Side-chain substitutions in a minibinder against a Toprim domain protein

The target was a Toprim domain-containing protein from a Candidatus Bathyarchaeota archaeon.

Target sequence: MKKRRRIKSTYEALKRLPRLLGEIETLADAVIVEGSRDLEALRHLGFRGVVILFSQVGVSDADFMDATSKGHGSVVILTDFDEEGLKIDRFLSDGLERRGVKVEKGLRHEMNRIMVTLRISAIESLDNIHKK

Starting binder sequence: MKAALAELESGVKAGKSTDEIAAKAATIVFVVLFSKEDLKENVEILKKIISDPKFQKPKDGVEFLKKHLEKIKNKTKDEEIKKSAEELLKVLS

Backbone model:
């Protein structure tokens, strides 16, 4: 019974994922991810919005947040949904909101619901959901 | 900023993975364009780095950076940022 319900919910999550990505493209000026593998996963799912990396680029946190605040009125933060990714989300949210950026937390929460259903916590793992 | 540009240049010269370099380049371009600190100088440094044959030889990474720059150009309301994005696009064949 729970196995059959989970399989049906998995199909529904896979159908909702492209719609959520389209909403993010429309409602947010940029998506922030941790690294290049997360960006590749979103690109392979067809995401065509602006994606910027928070890590692996050698810029200071202050420069990153200042540039984001000058260039974008709204962002979605798609760091991983594990302990480390949640810490990064709080750090970025606090810094960007102080700079007047709207952080679209609802869109991040919807992504979390989809990923919980798919039993993944890392954004880069989205790259593997269509290769089954 | 200058340190991030130097690290990007070193990665290009070292022949690091095209996907990693393209992703880093896209974010560094974003920060350069929107910080506007030393914009003309940093855009010239970026043009030098991304015109390197080791960056441009793998076409998939170039296409990724071009699409990223086109979206910035089309969405920005700042003419200086728009012109800088156009300059960077001209270097990417």
């Amino acid at each position: 019974m729970k196995k059959r319900r989970r399989i049906k919910s998995t199909y529904e999550a896979l159908k909702r994922l492209p719609r959520l990505l389209g909403e993010i493209e429309t409602l947010a000026d940029a998506v922030i991810v941790e690294g290049s593998r997360d960006l590749e996963a979103l690109r392979h799912l067809g995401f065509r919005g602006v994606v910027i990396l928070f890590s692996q680029v050698g810029v200071s946190d202050a420069d990153f947040m200042d540039a984001t605040s000058k260039g974008h009125g709204s962002v979605v933060i798609l760091t991983d949904f594990d302990e480390e990714g949640l810490k990064i989300d709080r750090f970025l949210s606090d810094g960007l909101e102080r700079r007047g950026v709207k952080v679209e937390k609802g869109l991040r929460h919807e992504m979390n619901r989809i990923m919980v259903t798919l039993r993944i916590s890392a954004i880069e793992s989205l790259d593997n959901i269509h290769k089954k | 900023m200058k340190a991030a540009l130097a690290e990007l240049e070193s990665g290009v010269k070292a022949g690091k993975s095209t996907d990693e370099i393209a992703a880093k380049a896209a974010t560094i371009v974003f920060v350069v364009l929107f910080s506007k600190e030393d914009l003309k100088e940093n855009v010239e440094i970026l043009k030098k780095i991304i015109s390197d044959p080791k960056f441009q030889k793998p076409k998939d990474g170039v296409e990724f950076l071009k699409k990223h720059l086109e979206k910035i150009k089309n969405k920005t309301k700042d003419e200086e940022i728009k012109k800088s994005a156009e300059e960077l696009l001209k270097v990417l064949s």

Every structure and binding outcome here came from computation, and none from experiment.

The first design put tyrosine in place of Phe30, in the binder's second helix, and isoleucine in place of Lys75, in its fifth. Together they gave a predicted affinity about equal to that of the starting binder. Phe30 had rested against the target's Ile52, Thr68 and His72, and tyrosine kept only His72. Lys75 had merely grazed the target's Ala28 and Asp29, whereas isoleucine lay against Gly71. Losses and gains may have cancelled. The starting binder remained the template, the best design so far and the basis for the next.

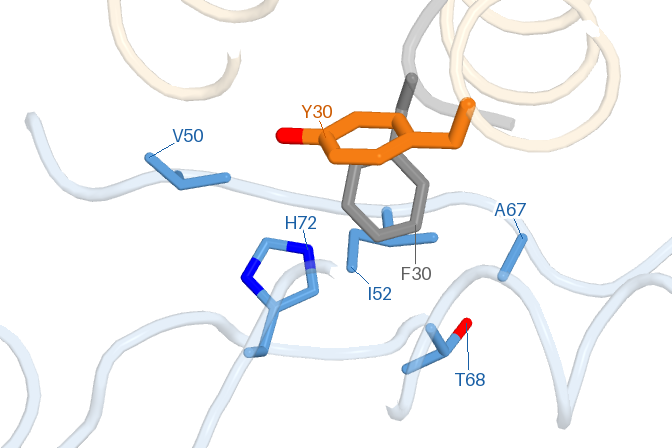
Tyrosine in place of Phe30 near the target's Ile52, Thr68 and His72, with the old side chain gray, the new one orange and target residues blue. Each close-up shows one of several predicted models, with close polar atoms joined by dashes; the description keeps to bonds found in a majority of the models.

Histidine in place of Lys24, in the second helix, was compared with the template, and the predicted advantage went to the template. Lys24 had lain along the target's Gln56 and Val57 and hydrogen-bonded to the backbone of Gln56. The variant could not be placed reliably on the target, so its contacts were unknown. A shorter, stiffer side chain may have been unable to reach that backbone. Lysine stayed.

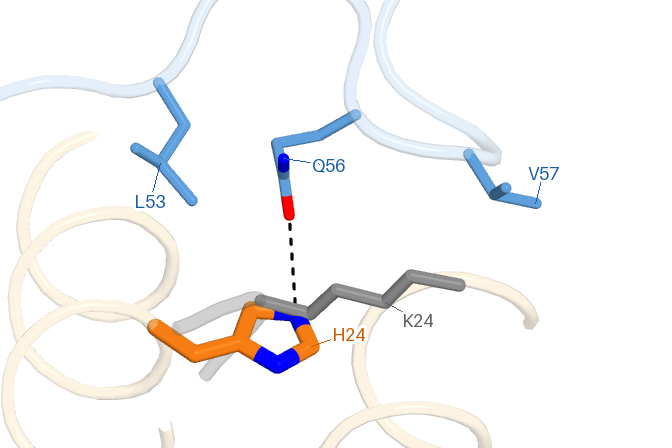
Histidine in place of Lys24, with the target's Leu53, Gln56 and Val57.

With lysine in place of Glu37, in a loop, the binder was predicted to grip the target more tightly. Glu37 had held its negative charge close to the target's Asp63, which is also negative. Lysine formed a salt bridge with that aspartate, so the gain probably came from turning repulsion into attraction. This design became the template.

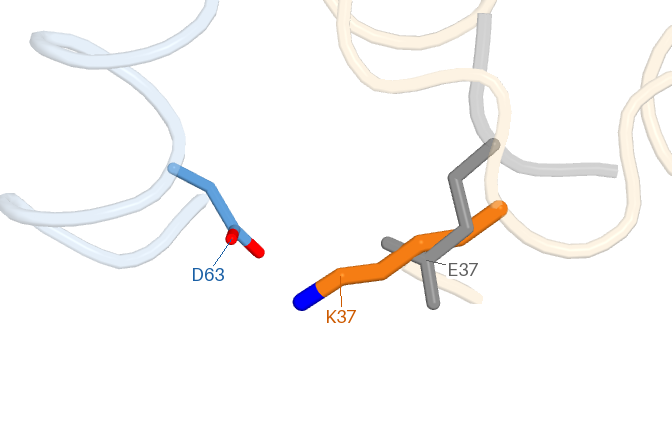
Lysine in place of Glu37, with the target's Asp63.

Grafting tryptophan in place of Phe34 and glutamate in place of His68 onto the template greatly loosened its predicted grip. Phe34, in the second helix, had covered the target's Ala67, Lys70 and Gly71. His68, in the fifth, had touched the target's Val50 and hydrogen-bonded to the backbone of Val51. No dependable model of the new complex emerged. Tryptophan may have been too bulky, or glutamate ill suited to a nonpolar stretch of strand, but their effects could not be separated. Neither was kept.

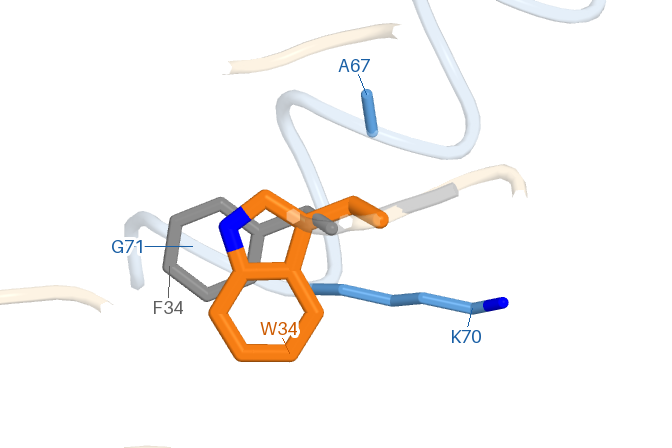
Tryptophan in place of Phe34, with the target's Ala67, Lys70 and Gly71.

A design with glutamate back in place of Lys37 and leucine in place of Phe64 was predicted to perform worse against the target than the template. Lys37 had paired with the target's Asp63, and Phe64, in the fifth helix, had leaned on the target's Leu39 and Arg43. The variant's position on the target was uncertain. Undoing the favorable charge reversal could have accounted for the loss, leaving leucine's own effect unknown. The template stood.

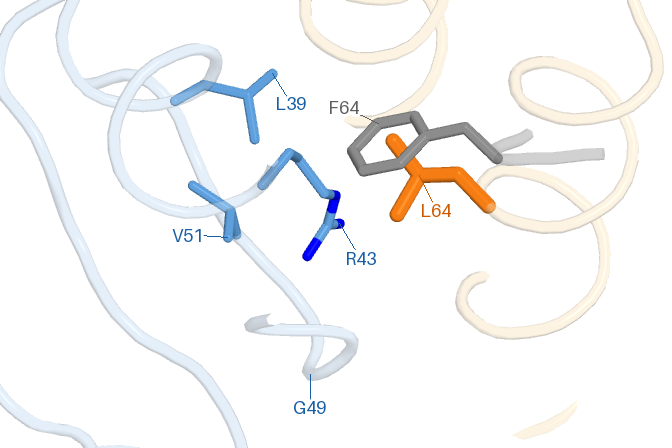
Leucine in place of Phe64, with the target's Leu39, Arg43, Gly49 and Val51.

Introduced into the fifth helix, aspartate in place of Phe64 and leucine in place of Lys67 improved the predicted affinity. Aspartate gave up the ring's contact with the target's Leu39 but made a salt bridge with Arg43. Lys67 had made no lasting contact, and leucine only brushed the target's Arg48. The new charge pair was the likelier cause, although this design alone could not divide the credit. Both substitutions entered the template.

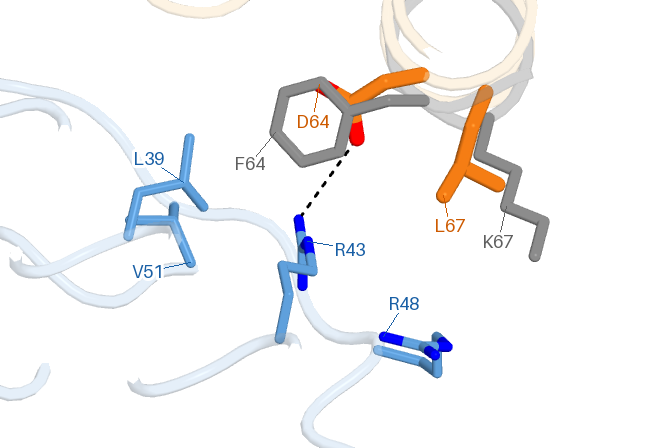
Aspartate in place of Phe64 and leucine in place of Lys67, with the target's Leu39, Arg43, Arg48 and Val51.

When arginine in place of Lys71 and methionine in place of Lys75 were set against the template, predicted binding favored the template. Both positions lay in the fifth helix. Arginine kept Lys71's contact with the target's Val50, also touched Gly49 and hydrogen-bonded to the backbone of Arg48. Lys75, however, had by now formed a salt bridge with the target's Asp29, which uncharged methionine traded for contact with His72. That loss may have outweighed anything arginine added. Both lysines were retained.

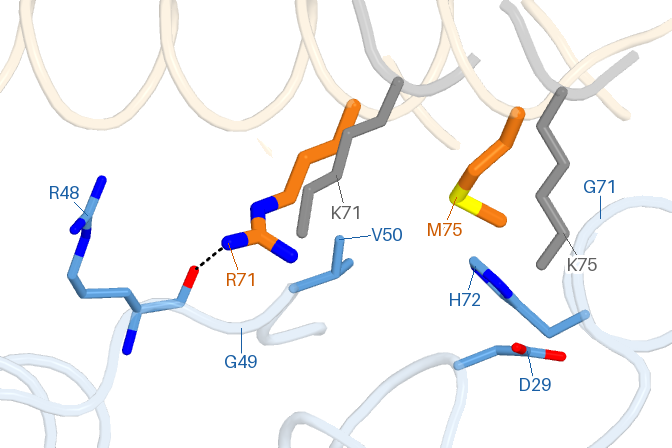
Arginine in place of Lys71 and methionine in place of Lys75, with the target's Asp29, Arg48, Val50 and His72.

The binder with valine in place of Asp64 was expected to hold the target less tightly. Valine still touched the target's Arg43 but could not form a salt bridge with it. Because the binder's Leu67 was unchanged, this design showed that aspartate mattered in its own right, probably through its charge, though valine's poor fit to helices may also have contributed. Asp64 stayed.

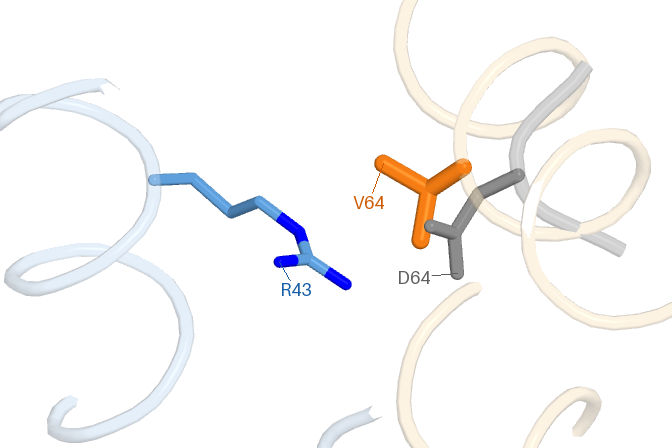
Valine in place of Asp64, with the target's Arg43.

Placing leucine instead of Ala4 in the first helix left the template's predicted grip about the same. Alanine had touched Gly58 in a target loop, and leucine reached Val59 as well. Elsewhere, the binder's Leu67 settled against the target's Arg48, and the binder's His68 touched Val51 and hydrogen-bonded to Arg43. The contacts did not explain why these additions brought no clear benefit. Alanine was retained.

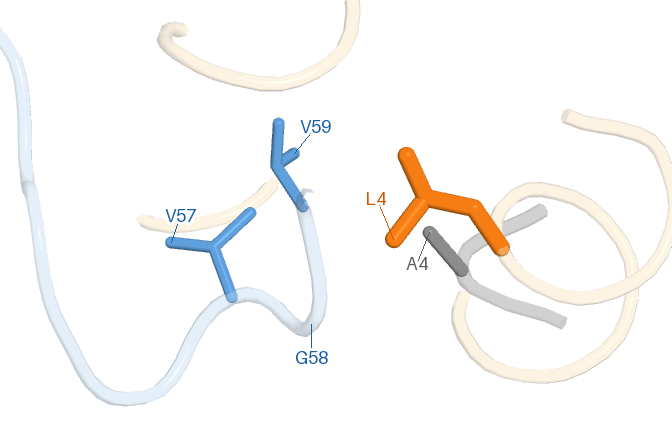
Leucine in place of Ala4, with the target's Val57, Gly58 and Val59.

The form with alanine in place of Phe30 fared worse than the template in the predictions. The ring had spanned the target's Ile52, Ala67, Thr68, Gly71 and His72, while alanine scarcely reached Ala67. The binder's Thr27 gained contact with the target's Phe64, and its Lys71 gained a hydrogen bond to the backbone of the target's Asp29, but these did not compensate. A methyl group probably left too much of this largely nonpolar patch uncovered, and the substitution was dropped.

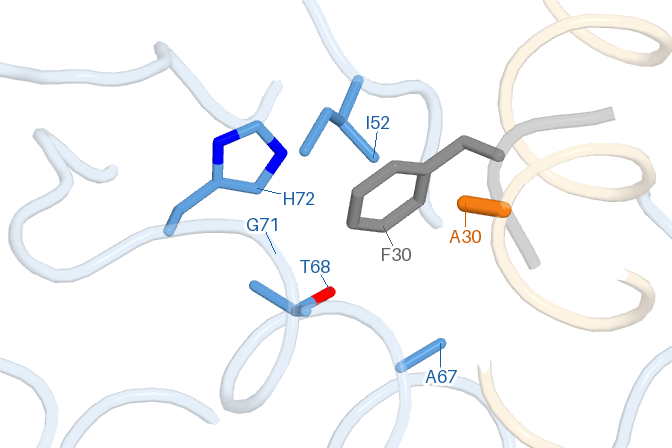
Alanine in place of Phe30, with the target's Ile52, Ala67, Thr68, Gly71 and His72.

Threonine in place of Ala4 gave the binder an essentially conserved predicted affinity. Where alanine had simply touched the target's Gly58, threonine hydrogen-bonded to its backbone. Such a bond may gain little when it only replaces bonds to water. With leucine also neutral here, the position appeared tolerant of both size and polarity. The template was unchanged.

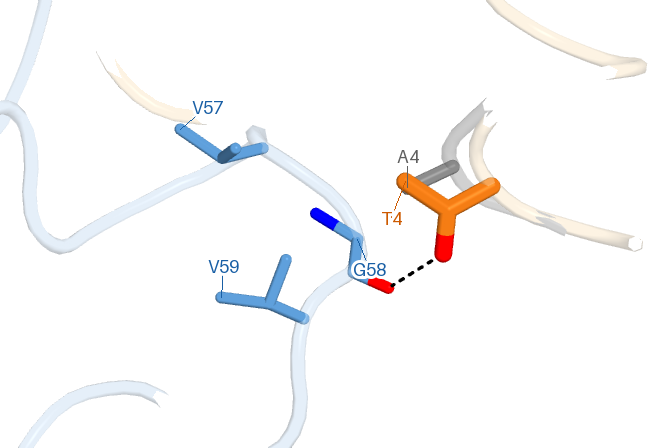
Threonine in place of Ala4, with the target's Val57, Gly58 and Val59.

Alanine in place of Glu20 and tyrosine in place of Lys24, both in the second helix, lost to the template in predicted binding. Position 20 only skimmed the target's Ser36 with either side chain. Tyrosine kept lysine's contact with the target's Gln56, hydrogen-bonded to it and also reached Leu53, so the contacts did not account for the loss. Together with the histidine result, this suggested that flexible lysine suited position 24 better than a ring, although removing Glu20 may have played a part. Neither substitution was carried forward.

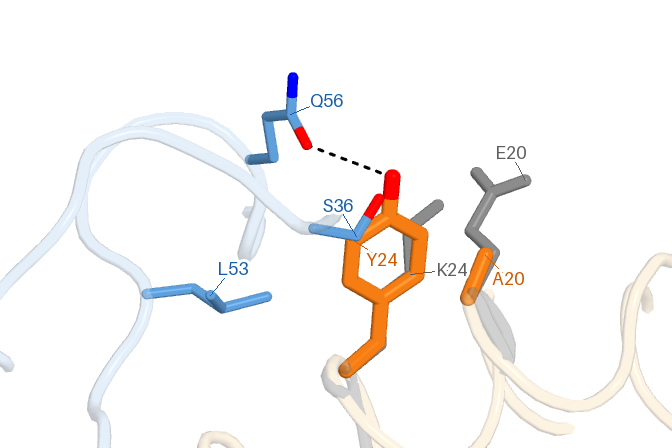
Tyrosine in place of Lys24 and alanine in place of Glu20, with the target's Ser36, Leu53 and Gln56.

The form carrying methionine in place of Asp64 gripped the target less tightly in the model. Like valine, methionine lay against the target's Arg43 without pairing with its charge. Methionine is flexible and sits comfortably in helices, so the missing salt bridge was the simplest explanation for both results. Asp64 again stayed.

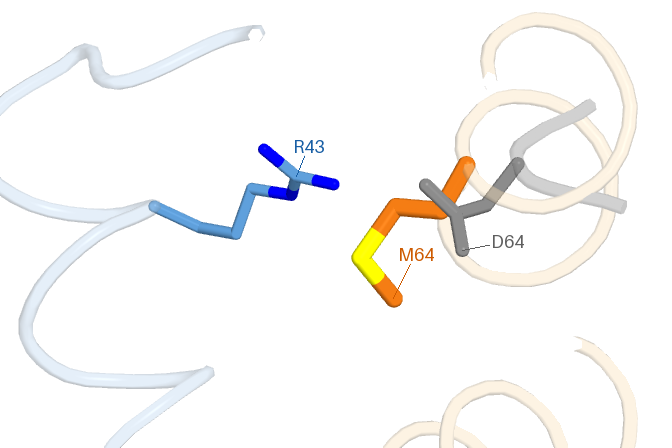
Methionine in place of Asp64, with the target's Arg43.

Grafting tyrosine in place of Phe34 onto the template improved its predicted grip. Tyrosine covered the same target residues as phenylalanine, Ala67, Lys70 and Gly71, and the binder's Lys75 gained a hydrogen bond to the backbone of Gly71. The added hydroxyl had no evident partner, so the reason for the gain was unclear. It may have suited a ring edge exposed to water, or shifted the fit a little. This design became the template.

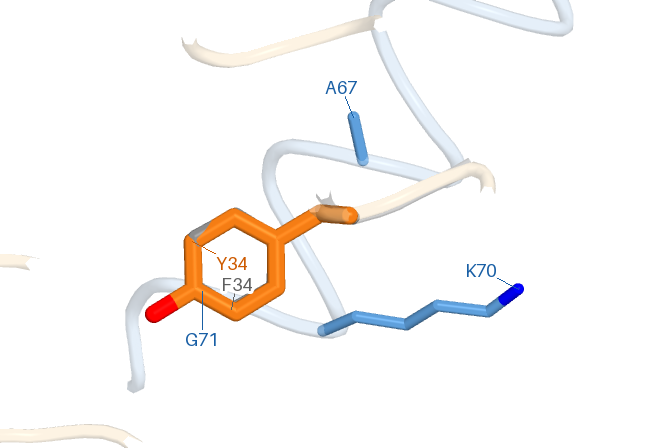
Tyrosine in place of Phe34, with the target's Ala67, Lys70 and Gly71.

With tyrosine in place of Lys71 and leucine in place of Lys75, the binder was predicted to perform far worse than the template. Tyrosine kept the contact with the target's Val50 and both touched and hydrogen-bonded to His72. Leucine made no lasting contact, giving up Lys75's salt bridge with the target's Asp29 and its hydrogen bonds to His72 and the Gly71 backbone. The binder's Met1 also lost contact with the target's Val59. Removing Lys75 was a plausible cause, though position 71 had changed too. The earlier isoleucine at position 75 had been tolerated, but in a template where that lysine had no salt bridge to lose. Both lysines stayed.

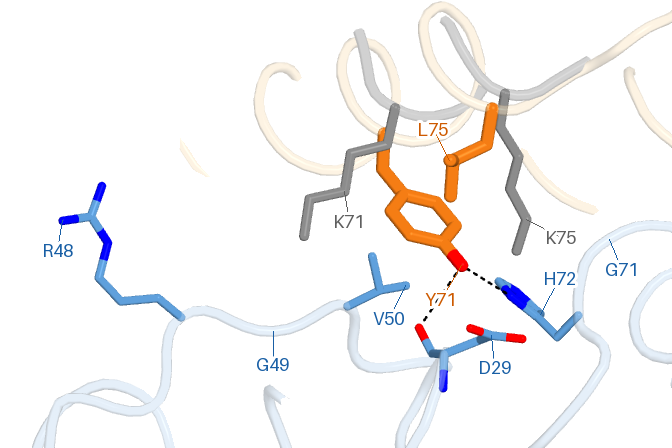
Tyrosine in place of Lys71 and leucine in place of Lys75, with the target's Asp29, Val50, Gly71 and His72.

Introduced together, leucine in place of Phe30 and isoleucine in place of Leu46 raised the predicted affinity. Leucine kept contact with the target's Ile52, Ala67 and His72 but let go of Thr68 and Gly71. Position 46, in the third helix, had no steady contact with the target before or after. The binder's Leu67 now met the target's Val50, His68 met Ile52, and Lys71 hydrogen-bonded to the backbone of Asp29. Lys75 lost its bond to the target's Gly71, and Met1's contact with Val59 disappeared. Leucine may have let the fifth helix settle closer while covering the patch that alanine had left bare, but an indirect effect of Ile46 could not be excluded. Both were kept.

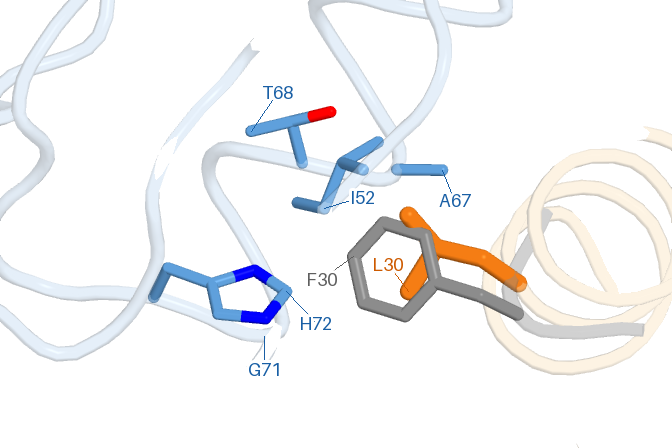
Leucine in place of Phe30, with the target's Ile52, Ala67, Thr68, Gly71 and His72.

That design was the best overall, with a confidently modelled interface and far better predicted binding than the starting binder. It carried Leu30, Tyr34, Lys37, Ile46, Asp64 and Leu67.

Final binder sequence: MKAALAELESGVKAGKSTDEIAAKAATIVLVVLYSKKDLKENVEIIKKIISDPKFQKPKDGVEDLKLHLEKIKNKTKDEEIKKSAEELLKVLS

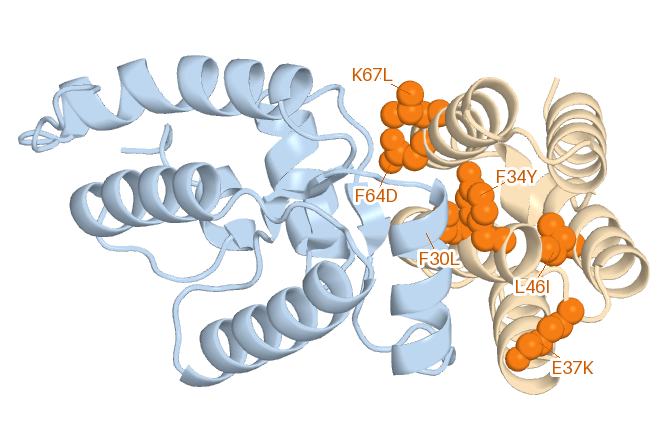
The whole final complex, with the target pale blue, the binder pale orange and the side chains that differ from the start as orange spheres.

For this target, the predictions favored a largely nonpolar center bordered by complementary charges, carried mainly by the binder's second and fifth helices. In the second helix, they favored a substantial hydrophobic side chain at position 30, over the target's Ile52, Ala67 and His72, and tyrosine at 34, over Ala67, Lys70 and Gly71. The binder's Thr27, Ile28 and Val31 extended this surface but were never varied. Hydrogen bonds to the target's backbone came from Lys24 to Gln56, Thr27 to Leu53 and His68 to Val51.

In the fifth helix, the predictions favored aspartate at 64, facing the target's Arg43, and lysines at 71 and 75, facing Asp29, with Leu67 and His68 against Val50. They preferred lysine to glutamate at 37, near the target's Asp63, although that salt bridge was absent from the final model. Position 4 was tolerant. They disfavored alanine at 30, rings at 24, valine or methionine for Asp64, and the tryptophan and glutamate pair at 34 and 68. Designs that gave up a salt bridge for nonpolar contact were consistently predicted to bind less well.